Designing a nanobody against a lipocalin-like protein from Spizellomycetales

The target is a protein with a lipocalin/cytosolic fatty-acid binding domain, from the fungal order Spizellomycetales. Its site combines a largely hydrophobic helix with nearby loops and strands that offer polar side chains and exposed backbone. Every structure and outcome here is predicted by computation, and none comes from a binding measurement.

The target sequence, possibly one domain of the protein: MAVSINDYAGFWTLDSSRTDDYQDVLSAQGVSWVVRKVIANMTITYDITVSKDENGNDVITAVNPKGAKQVFVLDGVSRPDEDSTYGSVAHSATKDANGQVNLTTVSEKNKWKNSGVWTLEENGTVMVRTLSFESPKLTKTFKMTFKKKQ

The starting nanobody: QVQLQESGGGLVQAGGSLRLSCTTSGFTSGNYILSWFRQAPGEEREFVGAIIWIADKTDYADSVKGRFTISRDNAKNTFYLQMNSLKTEDTAVYYCAKSSNAVRDYTKGEADYWGQGTQVTVSS

Predicted structure:
Amino acid sequence: MAVSINDYAGFWTLDSSRTDDYQDVLSAQGVSWVVRKVIANMTITYDITVSKDENGNDVITAVNPKGAKQVFVLDGVSRPDEDSTYGSVAHSATKDANGQVNLTTVSEKNKWKNSGVWTLEENGTVMVRTLSFESPKLTKTFKMTFKKKQ
Amino acid sequence: QVQLQESGGGLVQAGGSLRLSCTTSGFTSGNYILSWFRQAPGEEREFVGAIIWIADKTDYADSVKGRFTISRDNAKNTFYLQMNSLKTEDTAVYYCAKSSNAVRDYTKGEADYWGQGTQVTVSS
């Protein structure tokens, strides 16, 4: 099923009823217990916009209400980023022929890798991120599900 | 690179008040943990307090709780340590620090970036 990259644009809210518990992943990423407790009880949202860079590559920008901003260029090139939650990381992302997004994030400092596949379901109203997390003390596949604001 | 700069230190009499400022550069917004530490001569650096923006929460060492308050001004990329009812044992170099939430214990001096320090001297 082919989808347009523009179908990822919108305001997305985490659907906890269709999201695996990932507290252990946050712990493996070095996130403190205090912050993990907050994340467990907060409504998680992203405002996603899609654009083109000067070379015609698709660019996904995701912003949450607390001011965290992530920019993913879908050209497969690994780029450094400073993330207020995860620290210094590098992102690389691609889009396949079916409109699935592949995003890999690596933390050399905290020694983990998280590889995700984004898919759209329910006529583009549900985004599923299937994540494969790897670190020295934890390897886990888990799912995060988001619903689009109508 | 992120740069941190403290200001507002000085000499104050016991019982007095002083406000320290920490101006950040490089990153203008986000869910960072912003902290204050202090170090007296011959002592190890100790935690004073932190603001955890993602939690809208402040945390203070027992020795300063009720006397010190951390606040922020995002428009100026600045956060503050208001110090009231100062005691001679508060004499120290005060450091601000900034970290992502990927630090296991922000009270133990694990931070990504540190300022250079500002001297606070409380006379009897």

The starting design is the first running best. Its Ile54 and Ala55, in CDR2, lie against the target helix, while Asn31 in CDR1 and residues 100 to 102 in CDR3 meet the target loop from Ser84 to Tyr86. All replacements are in the binder, and each mutant is built from and compared with the running best.

With tyrosine in place of Ile54 and leucine in place of Ala102, predicted affinity falls sharply. The original isoleucine touches target Val35, Ile39 and Met42, and the alanine meets target Thr85 and Tyr86. The mutant cannot be placed reliably, so its contacts are unknown.

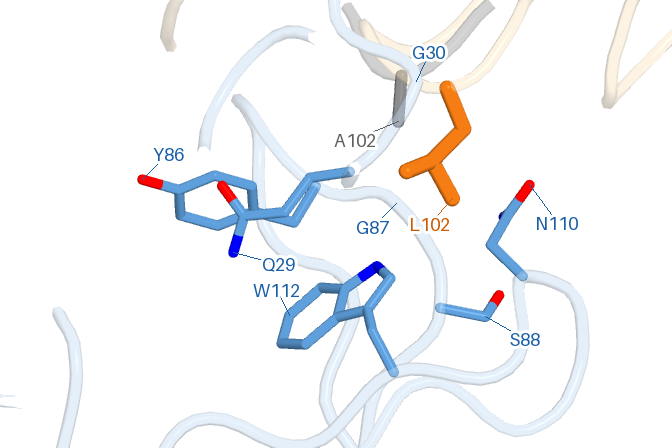
Leucine (orange) in place of Ala102 (gray), with target residues including Gly30, Tyr86 and Asn110 in blue. Dashes in these pictures mark polar contacts in a single prediction; some don't hold up in repeat predictions, and the text doesn't count them.

Lysine in place of Ser100 with tyrosine in place of Arg104 is computed to be strongly unfavorable. Ser100 rests on target Ser84, and Arg104 hydrogen-bonds to the backbone of target Ser27. The mutant removes a positive charge near target Arg36 but has no dependable pose.

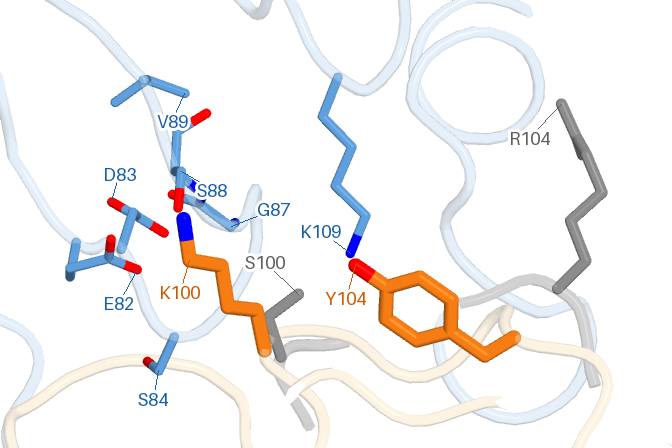
Lysine in place of Ser100 and tyrosine in place of Arg104, with target Asp83, Ser84 and Lys109.

Predicted affinity falls with serine in place of Asn31 and alanine in place of Arg104. Asn31 touches target Lys66 and hydrogen-bonds through its backbone to target Ser84. Both new side chains are shorter, but where they sit is uncertain.

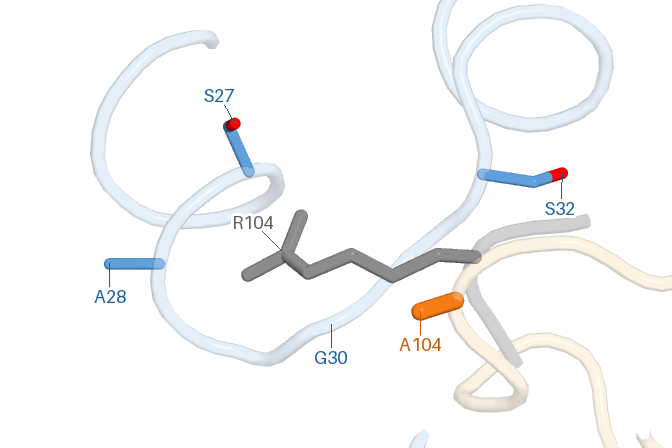
Alanine in place of Arg104, with target Ser27 and Gly30.

Glycine in place of Ala55 with serine in place of Arg104 is computed to be unfavorable. Glycine lacks the methyl group that alanine offers target Val38, and serine lacks arginine's reach. Without a reliable pose, neither loss can be singled out.

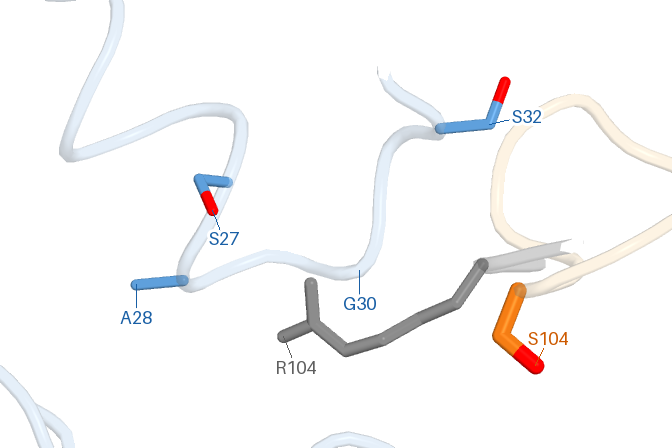
Serine in place of Arg104, with target Ser27, Gly30 and Ser32.

With leucine in place of binder Gly30 and histidine in place of Ala102, predicted affinity falls steeply. The glycine only grazes target Lys66, Gly67 and Ser84, while Ala102 pairs its backbone with target Thr85. Added bulk may disturb this arrangement, though the mutant's placement is unresolved.

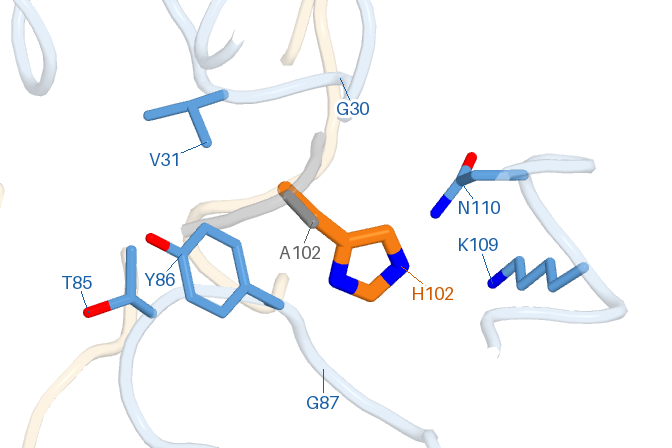
Histidine in place of Ala102, with target Thr85, Tyr86 and Asn110.

Glycine in place of Arg104, alone, is computed to be unfavorable, and no clear pose emerges. In this setting, arginine's contacts with target Ser27 and Gly30 seem to outweigh any repulsion from target Arg36.

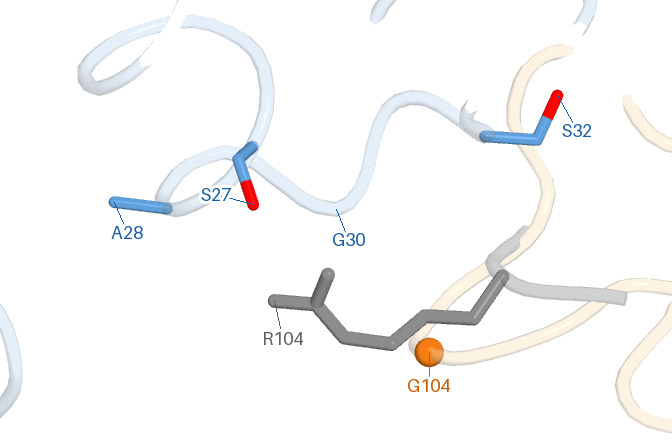
Glycine in place of Arg104, with target Ser27, Ala28 and Gly30.

Predicted affinity falls sharply with leucine in place of Ser100. The small, polar serine fits against target Ser84, where a branched hydrocarbon may lack room. The mutant gives no trustworthy structure to confirm this.

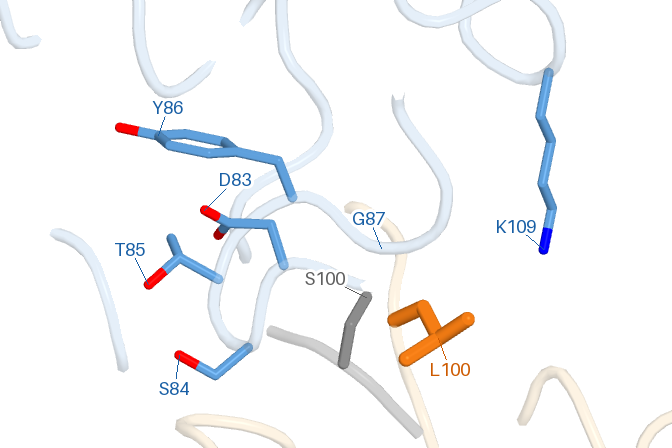
Leucine in place of Ser100, with target Asp83, Ser84 and Lys109.

Phenylalanine in place of Ile54 with tyrosine in place of Val103 is computed to be unfavorable. Rings supplant an aliphatic residue on the target helix and another whose backbone bonds to target Gly30. Their own contacts cannot be assigned.

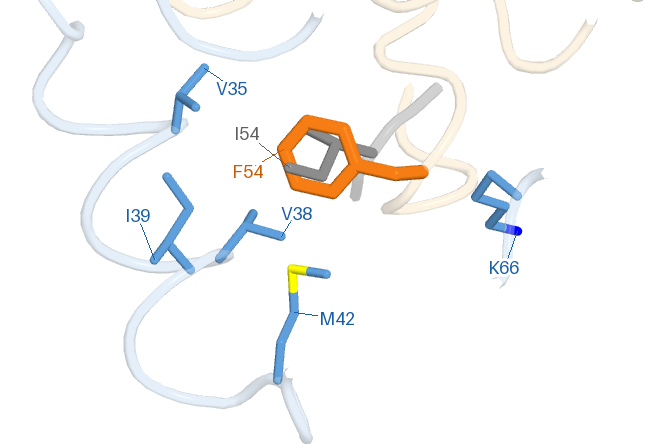
Phenylalanine in place of Ile54, with target Val35, Ile39 and Met42.

With leucine in place of Ala102 and glycine in place of Arg104, predicted affinity rises greatly, and this mutant becomes the running best. The pose shifts. Leu102 keeps the backbone hydrogen bond to target Thr85 and lies against target Val35 and Thr85, where alanine touched target Tyr86. Gly104 pairs its backbone with target Gly30. In CDR1, binder Gly30 and Asn31 gain hydrogen bonds to target Lys66 and Asn64 respectively, while Tyr32 leaves target Ser84.

Glycine alone is computed to be unfavorable, so leucine makes the difference here, yet leucine fares badly alongside Tyr54 with Arg104 retained. A plausible reading is that glycine's flexibility lets the loop settle where leucine can reach the hydrophobic helix.

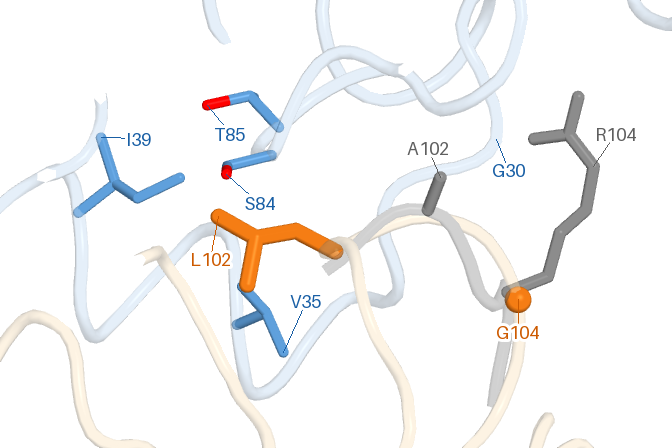
Leucine in place of Ala102 and glycine in place of Arg104, with target Gly30, Val35 and Thr85.

Phenylalanine in place of Tyr32 with histidine in place of Asn101 is computed to be favorable, and both enter the running best. Position 32 has no stable target contact before or after. Histidine lies along target Ser84 to Gly87, as asparagine does, and binder Asn31 gains a backbone hydrogen bond to target Ser84. The contacts do not reveal which replacement helps.

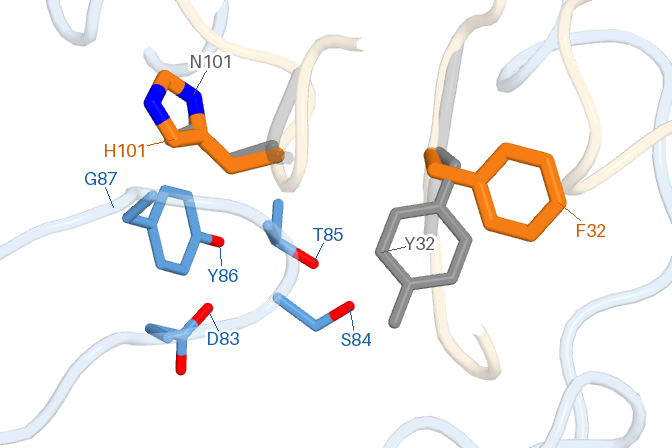
Histidine in place of Asn101 and phenylalanine in place of Tyr32, with target Asp83 to Gly87.

Predicted affinity falls steeply with lysine in place of Asp56 and asparagine in place of Leu102. Asp56 forms a salt bridge with target Lys66, which lysine would probably repel, and polar asparagine seems a poor partner for target Val35. Either could explain the lack of a settled pose.

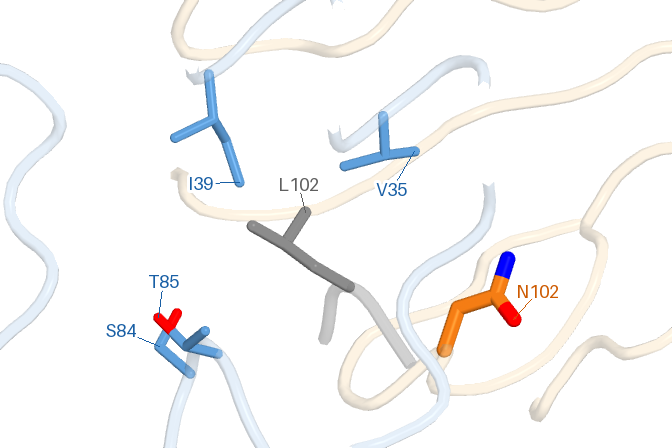
Asparagine in place of Leu102, with target Val35, Ile39 and Thr85.

Tyrosine in place of Trp53 with alanine in place of Gly104 is computed to be strongly unfavorable. Tyrosine keeps tryptophan's contact with target Lys66 and adds a hydrogen bond, but alanine loses the backbone bond to target Gly30. Binder Tyr106 also leaves target Val35. The extra methyl may reshape CDR3, and new backbone bonds from binder Leu102 and Val103 apparently do not compensate.

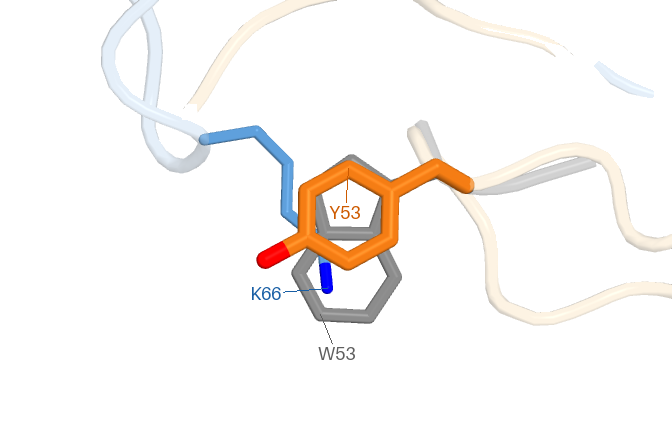
Tyrosine in place of Trp53, with target Lys66.

With glutamine in place of Asn31 and tyrosine in place of Trp53, predicted affinity falls. Glutamine preserves the hydrogen bonds to target Asn64 and Thr85 and reaches target Ala68, while tyrosine stays on target Lys66. These contacts leave the decline unexplained.

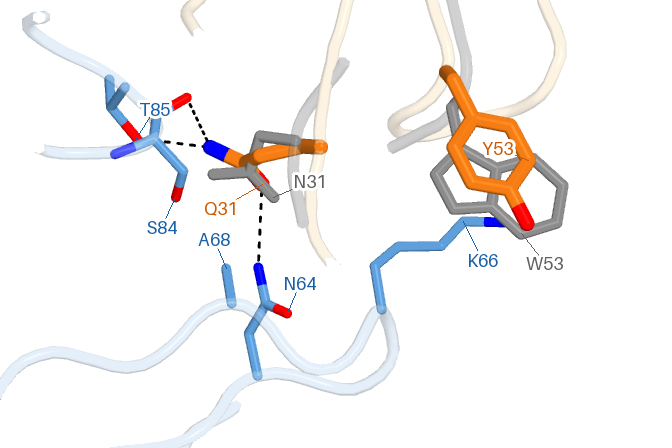
Glutamine in place of Asn31 and tyrosine in place of Trp53, with target Asn64, Lys66 and Thr85.

Tyrosine in place of Leu102 with phenylalanine in place of Tyr106 is computed to be highly unfavorable. Both original residues touch target Val35, and Tyr106 also covers target Val34. The mutant has no reliable placement, perhaps through crowding at 102 or the missing hydroxyl at 106.

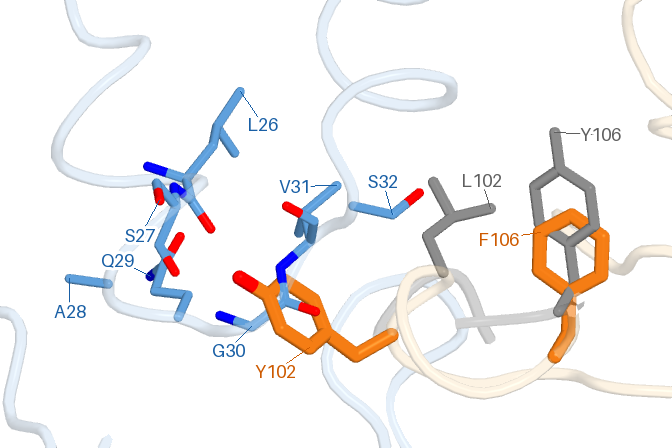
Tyrosine in place of Leu102 and phenylalanine in place of Tyr106, with target Leu26 to Ser32.

Predicted affinity falls sharply with serine in place of Asn31. Serine still touches target Ser84 but loses the hydrogen bonds to target Asn64, Ser84 and Thr85. This lone replacement isolates the position and suggests that serine is too short to bridge the target's strand and loop.

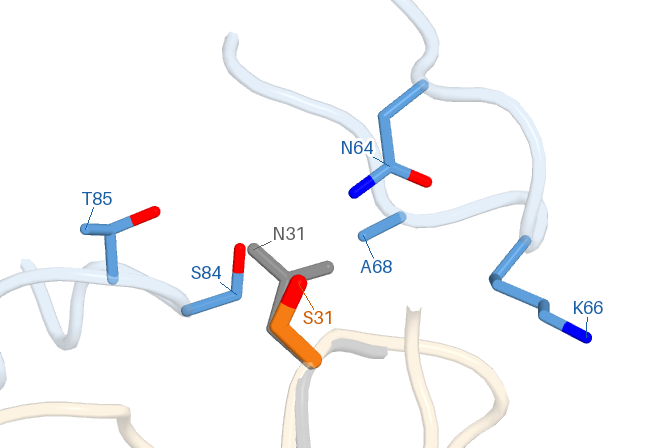
Serine in place of Asn31, with target Asn64, Ser84 and Thr85.

Phenylalanine in place of His101 with alanine in place of Leu102 is computed to be unfavorable. The two positions roughly trade partners: phenylalanine reaches target Val31, Val35 and Ile39, while alanine meets target Tyr86. Binder Asp56 loses its salt bridge and Lys57 leaves target Val38, which may outweigh the new packing.

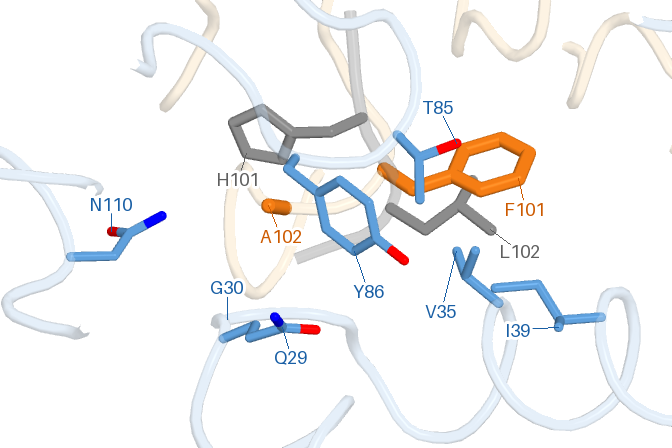
Phenylalanine in place of His101 and alanine in place of Leu102, with target Val35, Thr85 and Tyr86.

With tyrosine in place of Asn31 and serine in place of Leu102, predicted affinity falls a long way. The mutant gives up both the amide that reaches target Asn64 and the hydrocarbon against target Val35, and its pose is undetermined.

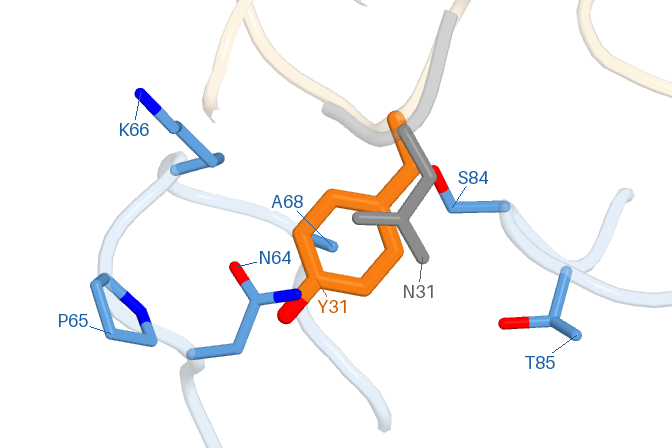
Tyrosine in place of Asn31, with target Asn64, Lys66 and Ser84.

With phenylalanine in place of Lys57, predicted affinity rises, and the replacement is kept. Lysine touches only target Val38, whereas the ring covers target Val34 as well. A flat, uncharged side chain probably suits these neighboring helical turns better.

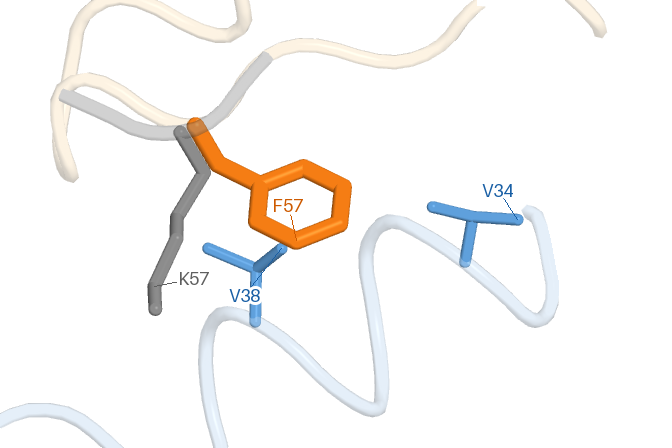
Phenylalanine in place of Lys57, with target Val34 and Val38.

This mutant is the overall best, with predicted affinity far above the start and a confidently modelled interface. It carries the new residues Phe32, Phe57, His101, Leu102 and Gly104.

Its sequence: QVQLQESGGGLVQAGGSLRLSCTTSGFTSGNFILSWFRQAPGEEREFVGAIIWIADFTDYADSVKGRFTISRDNAKNTFYLQMNSLKTEDTAVYYCAKSSHLVGDYTKGEADYWGQGTQVTVSS

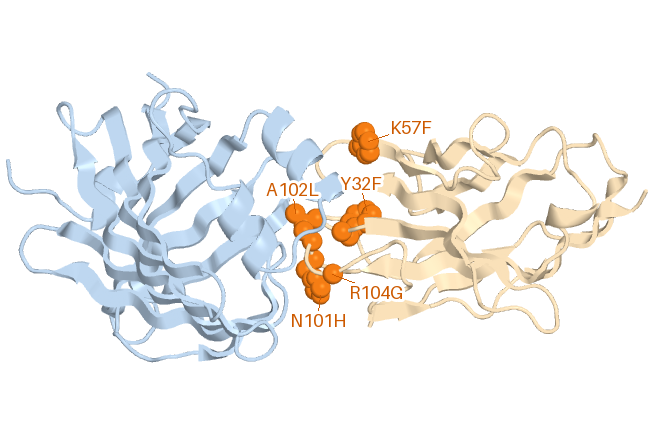
The final complex, with the target pale blue, the binder pale orange and side chains that differ from the start as orange spheres.

The predictions favor hydrophobic cover for target Val34, Val35 and Val38, supplied by binder Ile52, Phe57, Leu102 and Tyr106, with Ile54 on target Met42. On the polar side they favor asparagine at binder position 31, linking target Asn64 to Ser84 and Thr85. The best design also holds target Lys66 with aromatic Trp53 and acidic Asp56, and lays His101 along the target's Ser84 loop, though none of these three binder positions is tested alone. Glycine at 104 is favored in combination with leucine at 102, where both form backbone hydrogen bonds with the target.

The predictions most directly disfavor serine at binder position 31 and, in the starting design, leucine at 100 or glycine alone at 104. Paired replacements also caution against rings at 54, a positive charge at 56, and polar or aromatic side chains at 102.